# Reading an antibody interface on an ATP synthase delta/epsilon domain

The target is a protein from Clostridia that contains the N-terminal domain of the ATP synthase F1 delta/epsilon subunit. Its binding site is made of beta strands and adjoining loops, with hydrophobic side chains lying among charged ones.

Target sequence: MANMQLTIVTPSGLEYDGEAEFVRVRATTGDVAILPKHIDYAAALGRGRAKIVADGKPREADIDGGMLIVSQDKVEILTSNFLWTE

The binder is an antibody Fv, and its starting sequences are: VH: QVQLVQSGAEVKKPGSSVKVSCKASGGSFSNHAFSWVRQAPGQGLEWMGGIFPSYGTTNYAQKFQGRVTITADESTSTAYMELSSLRSEDTAVYYCARERTFPAVDDPHYSIGIDIWGQGTTVTVSS VL: QSALTQPASVSASPGQSITISCTGTSSDVGFDLSVSWYQQHPGKAPKLLIFDDRDRPSGVSHRFSGSKSGNTASLTISGLQAEDEADYYCSSYGLDKEWVFGTGTKVTVL

A model of the two together, with the target as the first chain:
Amino acid sequence: MANMQLTIVTPSGLEYDGEAEFVRVRATTGDVAILPKHIDYAAALGRGRAKIVADGKPREADIDGGMLIVSQDKVEILTSNFLWTE
Amino acid sequence: QVQLVQSGAEVKKPGSSVKVSCKASGGSFSNHAFSWVRQAPGQGLEWMGGIFPSYGTTNYAQKFQGRVTITADESTSTAYMELSSLRSEDTAVYYCARERTFPAVDDPHYSIGIDIWGQGTTVTVSS
Amino acid sequence: QSALTQPASVSASPGQSITISCTGTSSDVGFDLSVSWYQQHPGKAPKLLIFDDRDRPSGVSHRFSGSKSGNTASLTISGLQAEDEADYYCSSYGLDKEWVFGTGTKVTVL
């Protein structure tokens, strides 16, 4: 099954670095989901709840602001406001 | 407002097939996912399958794989569900419903609820 | 194949609050992506009450609230009214684009 490489970076370092099957974030224009084998994409992040499926396990996080950058099989989230929830 | 209007009630014999129609009006059809959900008398809701009309992609619950065919006609804004090899256990109300979705990069369809429901079509299978 | 587990029935008096649980079983993926809740009065089609775990569609009363923790989602109805007497279903949606419904809960207003 195809996977993405997800990196979540804050000023204090890496919050996540590994494979993911699904990433959903709140962009400033609305919610957007990233699935494997997607095109290049970039968006400014707003305030919202992120959903991430990694290693077959769903996780949620609060994100406020930042950038989402998708290139080939890599997804990067750059944010100064990141908190894992449930 | 978007409405889903389904074809009328049907009485069928075991071993036959039924095809139920679901016409969308008052809103977009092609860029929305649609599901078929049935409910036997006194029972709960059971998902059968769905379709995303503009891509023509379908997905079927394993229980119905091989017996159900879901199609769509964009020119008439109508979805169809055909269930073959009918048994008495297939007696139920059959609902079509439009899913509430948001965009995904490279996938037009990620759903977060089933928003708009048709009125239901009663199919009775009796000998 | 698996259904989400709900209590068969819940009852309370008008004005009270009730909570309906919805528990995922073996696969975490479908349940934890998106849970939605539906109200169904006798002879009527289901109506969406809660989508995306906790969000309300326009026109749905704030008396309905959804939450999710671990493998359990909950629908809370506060200020119970006679019109809330109905069947309630949870549902989940997974990466395989398949829906799974809960077993259903009959709410009785005493």

Numbering runs sequentially along each chain and follows no antibody scheme. Binder residues are marked heavy or light. Each variant is compared with the reference, the best design up to that point. All structures and effects on binding here come from computation, not experiment.

## The light-chain loops and CDR-H3

Q: What does light D52W, a tryptophan in place of an aspartate in CDR-L2, do to the starting design?

A: The variant is far less likely to bind, by the model. Light Asp52 forms salt bridges with target Arg24 and Lys51, and with tryptophan there the antibody cannot be placed reliably. A bulky, neutral ring probably suits this basic patch poorly, so the aspartate stays.

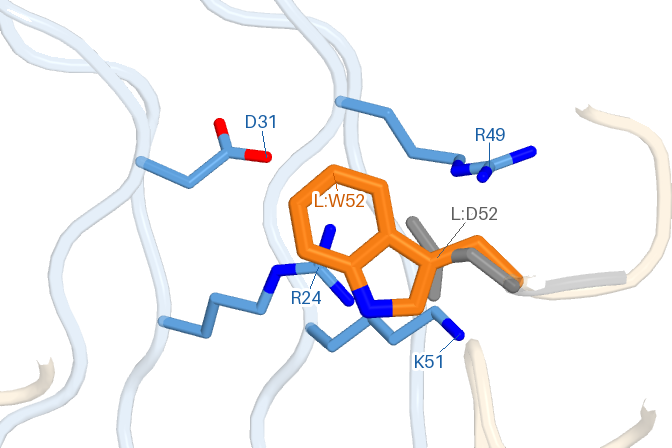
Light D52W, overlaid on the earlier design's pose, with the old side chain gray, the new one orange and target Arg24, Asp31, Arg49 and Lys51 blue. Throughout, dashed lines are the polar contacts of just the one model drawn; the text follows the consensus of the predictions, so the two can differ.

Q: How do heavy F102V and P108D fare together in CDR-H3?

A: The pair comes out ahead in the prediction, and both mutations enter the reference. Heavy Val102 still rests against target Asp31 and Val32 but gives up the phenylalanine's contact with Arg24. Heavy Asp108 reaches target Leu35, whereas the proline had no steady partner.

Elsewhere, light Asp55 gains a salt bridge to target Arg49, while heavy Val105 and Asp107 leave target Ile34 and Leu35, respectively. Neither mutation can be credited alone.

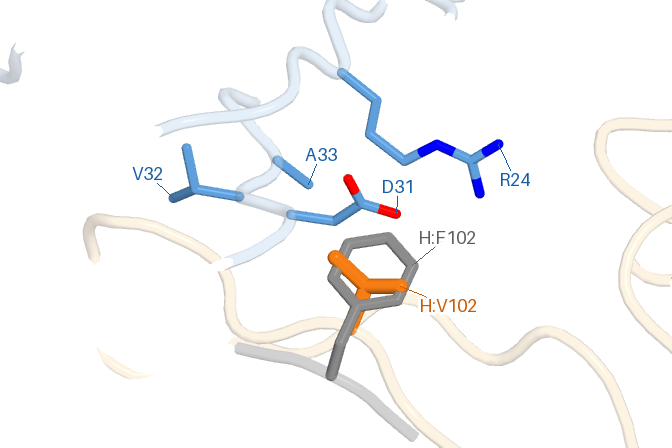
Heavy F102V beside target Arg24, Asp31, Val32 and Ala33.

Q: What follows from combining heavy P103K in CDR-H3 with light L33Y in CDR-L1?

A: The modelled interface deteriorates, and neither is kept. Heavy Lys103 preserves the proline's backbone hydrogen bond with target Ala33. Light Tyr33, however, loses the leucine's packing against target Phe22 and its backbone hydrogen bond to Lys51. Heavy Asp108 and Tyr110 also lose their packing against target Leu35 and Arg24, respectively. Either mutation could be responsible.

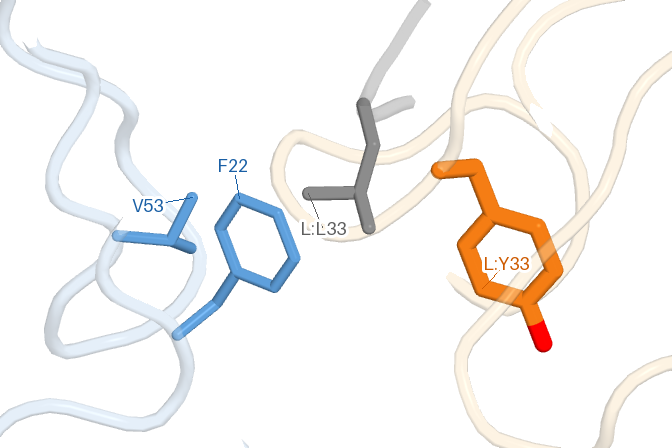
Light L33Y with target Phe22 and Val53.

Q: What about light L33Q on its own?

A: This mutation is expected to hurt badly. The leucine's contacts with target Phe22 and Lys51 give way to a complex with no dependable arrangement. Taken with the tyrosine variant, this suggests that the spot beside Phe22 prefers a medium-sized aliphatic side chain. Leucine stays.

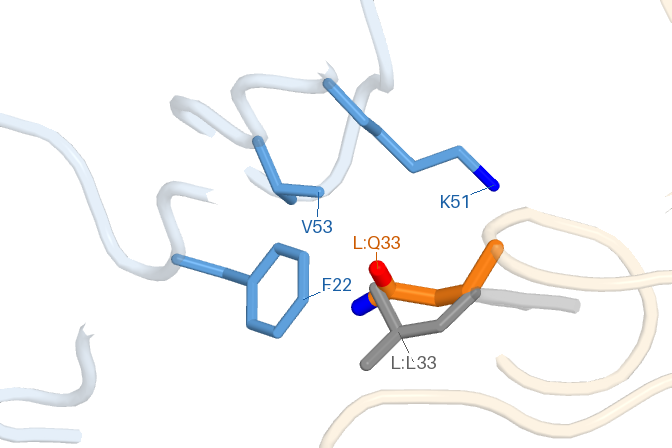
Light L33Q near target Phe22, Lys51 and Val53.

## Around the target's loops

Q: How does heavy D106L, which trades a charge for a hydrophobic group in CDR-H3, compare?

A: It comes out level in the prediction and is set aside. Heavy Asp106 lies against target His38 and Ile39 and hydrogen-bonds to their backbone, while leucine simply leans on Lys37 and Ile39. Heavy Val105 regains target Ile34, and heavy Asp108 trades target Leu35 for a salt bridge with Lys37. The gains and losses may cancel.

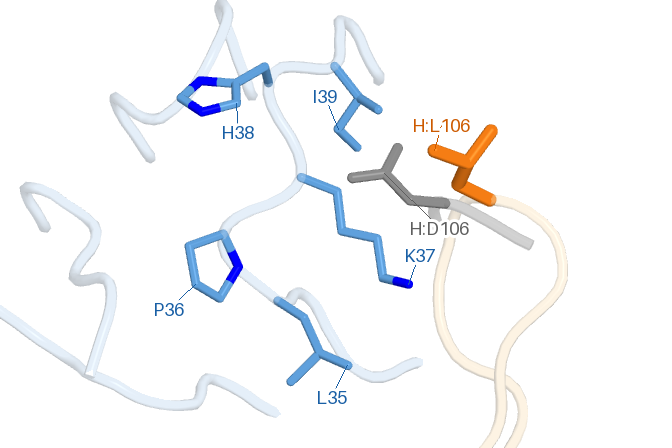
Heavy D106L along the target stretch from Leu35 to Ile39.

Q: What is the effect of light D32E, a longer acid in CDR-L1?

A: The modelled interface is about as good as before, and the reference stands. The aspartate only grazes target Pro58, and the glutamate brushes Val53, Gly56 and Pro58, apparently too lightly to matter.

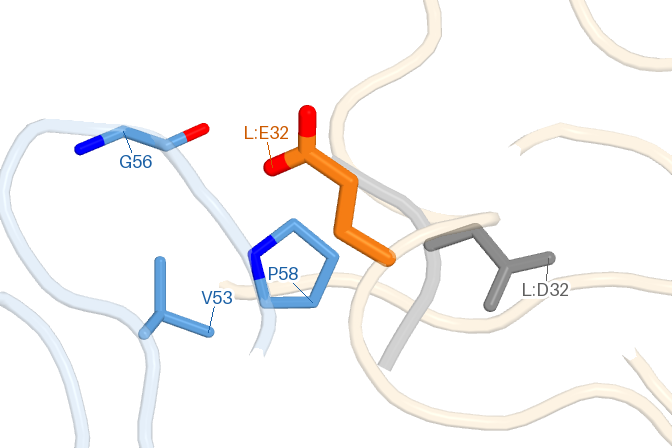
Light D32E near target Val53, Gly56 and Pro58.

Q: And heavy H109Y, one aromatic ring for another in CDR-H3?

A: It is expected to help, and it joins the reference. The histidine skims target Leu35 and the tyrosine has no lasting target contact, so direct contacts do not explain the gain. Heavy Asp108 acquires a salt bridge to target Lys37 as heavy Asp106 stops packing against His38 on the target. The tyrosine may act indirectly, through the shape of the loop.

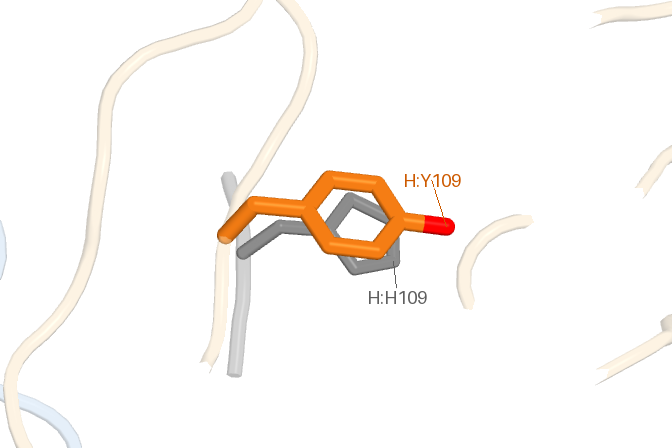
Heavy H109Y, with no target residue near enough to draw.

## CDR-H3 beside target Phe22

Q: What happens with heavy Y110I, which replaces a ring with a branched aliphatic side chain?

A: The modelled interface improves greatly, making this variant the reference. Heavy Tyr110 lies against target Phe22, Arg24 and Ala33 and hydrogen-bonds to Arg24. Isoleucine keeps only Phe22 and Ala33, and light Asp32 eases away from target Pro58. A compact hydrophobic group plausibly fits here better, even at the cost of a hydrogen bond.

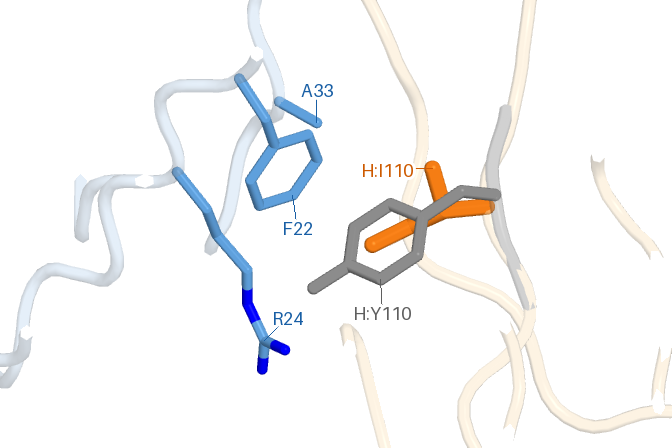
Heavy Y110I with target Phe22, Arg24 and Ala33.

Q: How does the isomer at that position, heavy I110L, perform?

A: It falls behind in the prediction, so isoleucine is retained. Leucine touches target Phe22 but misses Ala33, and heavy Ala104 and Asp108 both lose target Leu35, although light Asp52 regains its salt bridge to target Lys51. Since tyrosine also reaches Ala33, that contact cannot be the whole explanation. Isoleucine's branching next to the backbone probably matters too.

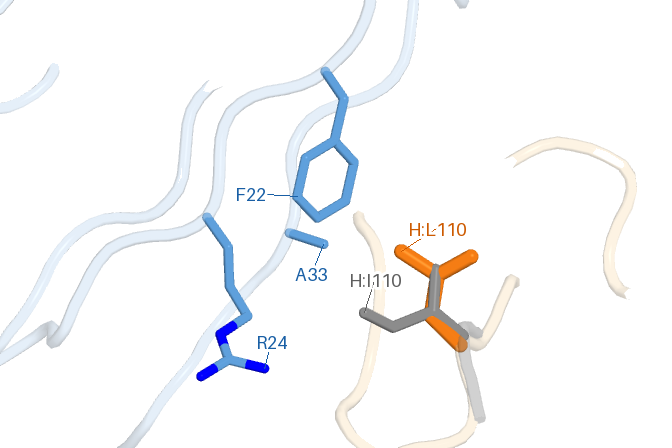
Heavy I110L with target Phe22, Arg24 and Ala33.

## CDR-L1 and the middle of CDR-H3

Q: What does removing a CDR-L1 charge with light D32M do?

A: The variant is about as likely to bind, by the model, and is not adopted. The aspartate's faint touch on target Pro58 disappears, and methionine finds no stable partner. Light Asp52 again pairs with target Lys51, with no evident benefit.

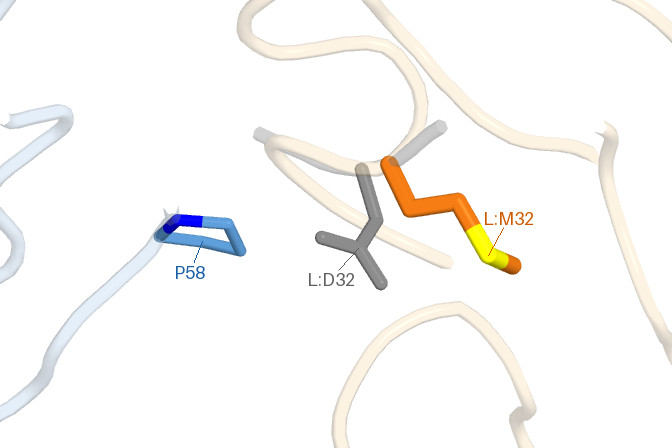
Light D32M near target Pro58.

Q: What if heavy D106G removes a side chain altogether?

A: The prediction hardly moves, and the aspartate remains. In this reference it rests on target Lys37 and Ile39, whereas glycine scarcely reaches Ile39. Heavy Val105 loses target Ile34 and heavy Asp108 loses target Leu35. With leucine also tolerated earlier, this side chain appears to contribute little overall.

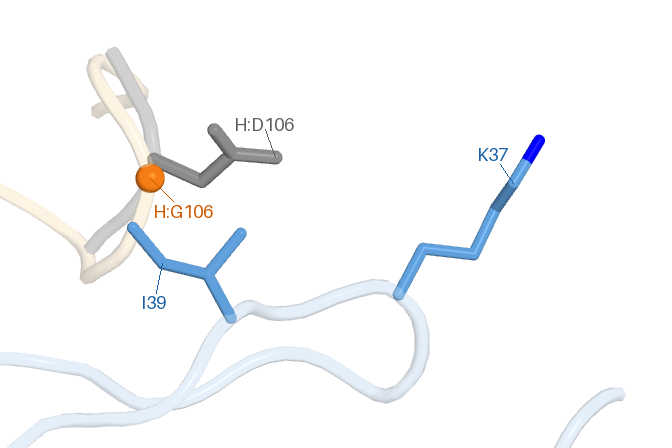
Heavy D106G beside target Lys37 and Ile39.

Q: How does heavy V105I, larger by one carbon, fare?

A: It ties with the reference in the prediction, and valine stays. Both residues form a backbone hydrogen bond with target Ala33 and nestle against Ile34, Ile39 and Tyr41. Isoleucine also reaches Lys37, but valine seems to cover this hydrophobic patch adequately.

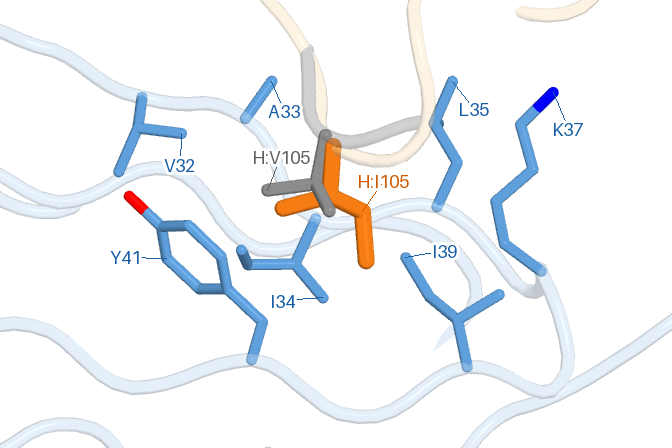
Heavy V105I among target Ala33, Ile34, Lys37, Ile39 and Tyr41.

Q: What about enlarging its neighbour with heavy A104F?

A: The modelled interface deteriorates sharply, and alanine is kept. Phenylalanine meets the same target residues, Ala33 and Leu35, but the surrounding contacts shift. Heavy Asp108 loses its salt bridge to target Lys37, heavy Ile110 leaves target Ala33, and heavy Asp106 moves from target Lys37 to His38. A new backbone hydrogen bond from light Asp52 to target Arg49 does not compensate. The ring probably pushes the loop out of place.

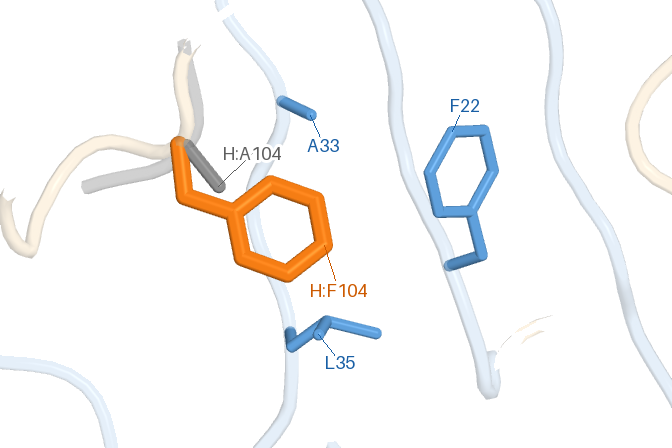
Heavy A104F with target Phe22, Ala33 and Leu35.

Q: What comes of heavy D108M, a neutral side chain in place of an acid?

A: The variant comes out far behind in the prediction and is dropped. Methionine keeps the aspartate's contact with target Leu35 but cannot form its salt bridge with Lys37, and heavy Ala104 slips off Leu35. This points to the negative charge as important, which also fits the earlier gain from the pair containing P108D.

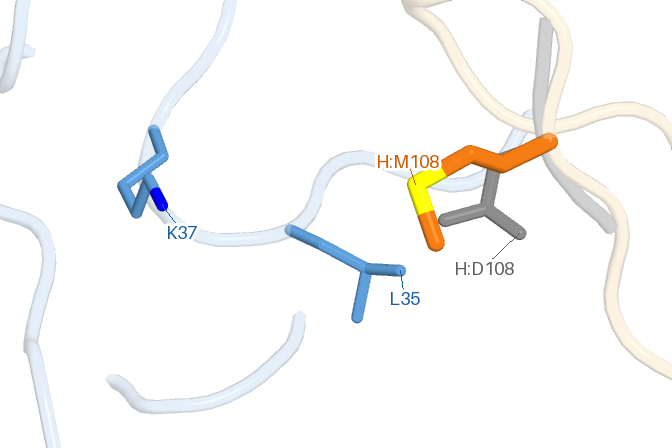
Heavy D108M beside target Leu35 and Lys37.

Q: What does reversing a charge in CDR-L1 with light D28K do?

A: It is expected to make little difference, and the reference is unchanged. Neither aspartate nor lysine holds a contact with the target, so the charge here presumably has no close partner to attract or repel.

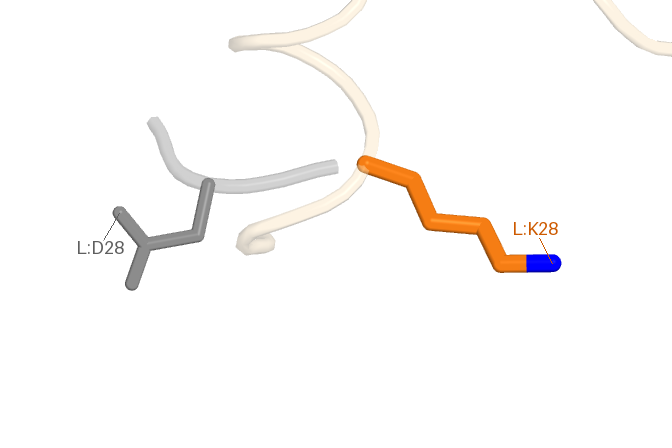
Light D28K, with the old binder overlaid on the new pose and no target residue close enough to show.

## Along the target's strands and their rim

Q: How does heavy V102I in CDR-H3 compare?

A: The modelled interface holds steady, and valine is retained. Isoleucine touches target Arg24 and Asp31, where valine touches Asp31 and Val32. Exchanging one contact for another appears to be an even trade for these similar side chains.

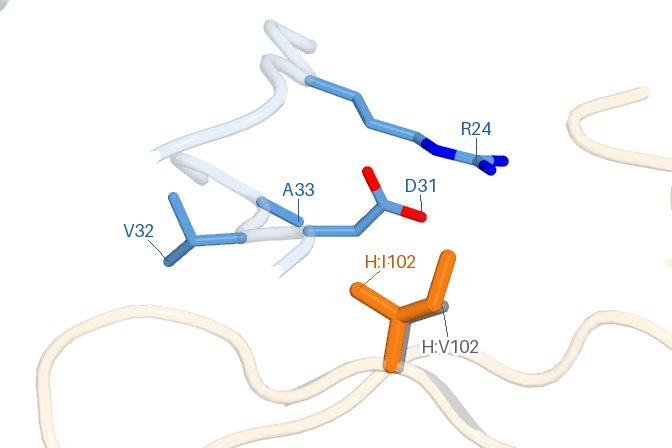
Heavy V102I beside target Arg24, Asp31, Val32 and Ala33.

Q: And heavy P103M, one residue along?

A: The variant is less likely to bind, by the model, so proline stays. The backbone hydrogen bond with target Ala33 survives and light Asp52 pairs with target Lys51, but heavy Ile110 loses its hold on Ala33. Proline's rigid ring may set the loop's shape, an inference consistent with the earlier variant containing P103K.

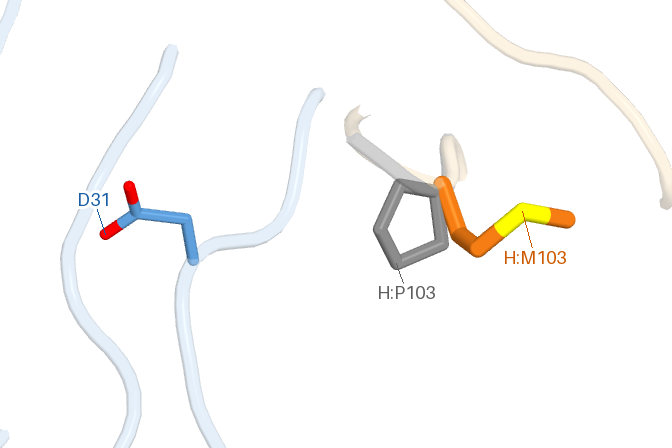
Heavy P103M near target Asp31.

Q: What does an aromatic ring in CDR-L1, light D32Y, bring?

A: Predicted binding is about the same, and the mutation is not carried forward. Tyrosine settles against target Gly56 and Pro58, where aspartate only brushes Pro58, and the salt bridge from light Asp52 to target Lys51 returns. Added contact at this rim seems to be worth little.

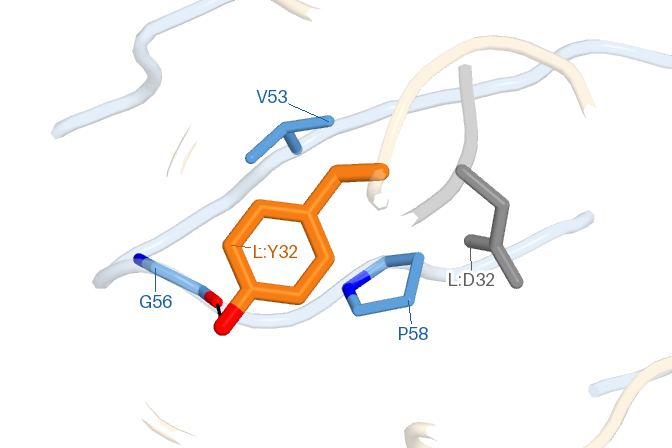
Light D32Y with target Val53, Gly56 and Pro58.

## The whole interface

The best design carries heavy F102V, P108D, H109Y and Y110I, with the light chain unchanged. It comes out far ahead of the start in the prediction, and its interface is modelled with confidence.

Final sequences: VH: QVQLVQSGAEVKKPGSSVKVSCKASGGSFSNHAFSWVRQAPGQGLEWMGGIFPSYGTTNYAQKFQGRVTITADESTSTAYMELSSLRSEDTAVYYCARERTVPAVDDDYISIGIDIWGQGTTVTVSS VL: QSALTQPASVSASPGQSITISCTGTSSDVGFDLSVSWYQQHPGKAPKLLIFDDRDRPSGVSHRFSGSKSGNTASLTISGLQAEDEADYYCSSYGLDKEWVFGTGTKVTVL

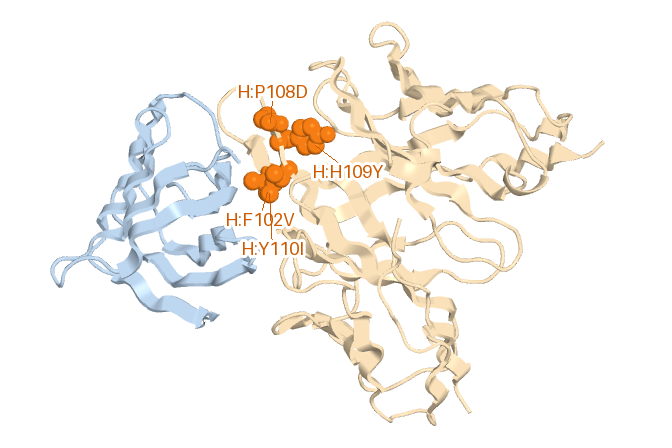
The final complex, with the target pale blue, the binder pale orange and side chains that differ from the start as orange spheres.

The predictions favor a CDR-H3 whose backbone pairs with target Ala33 through heavy Pro103 and Val105. Around that pairing they favor compact hydrophobic side chains on the heavy chain: valine or isoleucine at 102 and 105, alanine at 104, and isoleucine at 110 against target Phe22 and Ala33. Heavy Asp108 supplies an acid for target Lys37, and heavy Tyr109 seems to help indirectly.

On the light chain, they favor Leu33 against target Phe22 and Asp52 facing target Arg24. Light Asp53 and Arg54 form salt bridges with target Lys51 and Glu60, respectively, and light Leu95 rests on target Glu21 and Phe22, though no variant tests these positions.

By the model, the changes to avoid are bulk at heavy 104, replacing heavy Pro103, leucine or tyrosine at heavy 110, a polar side chain at light 33, and large neutral residues in place of heavy Asp108 or light Asp52. Heavy 106 and light 28 and 32 accept the substitutions tried with little predicted gain or loss.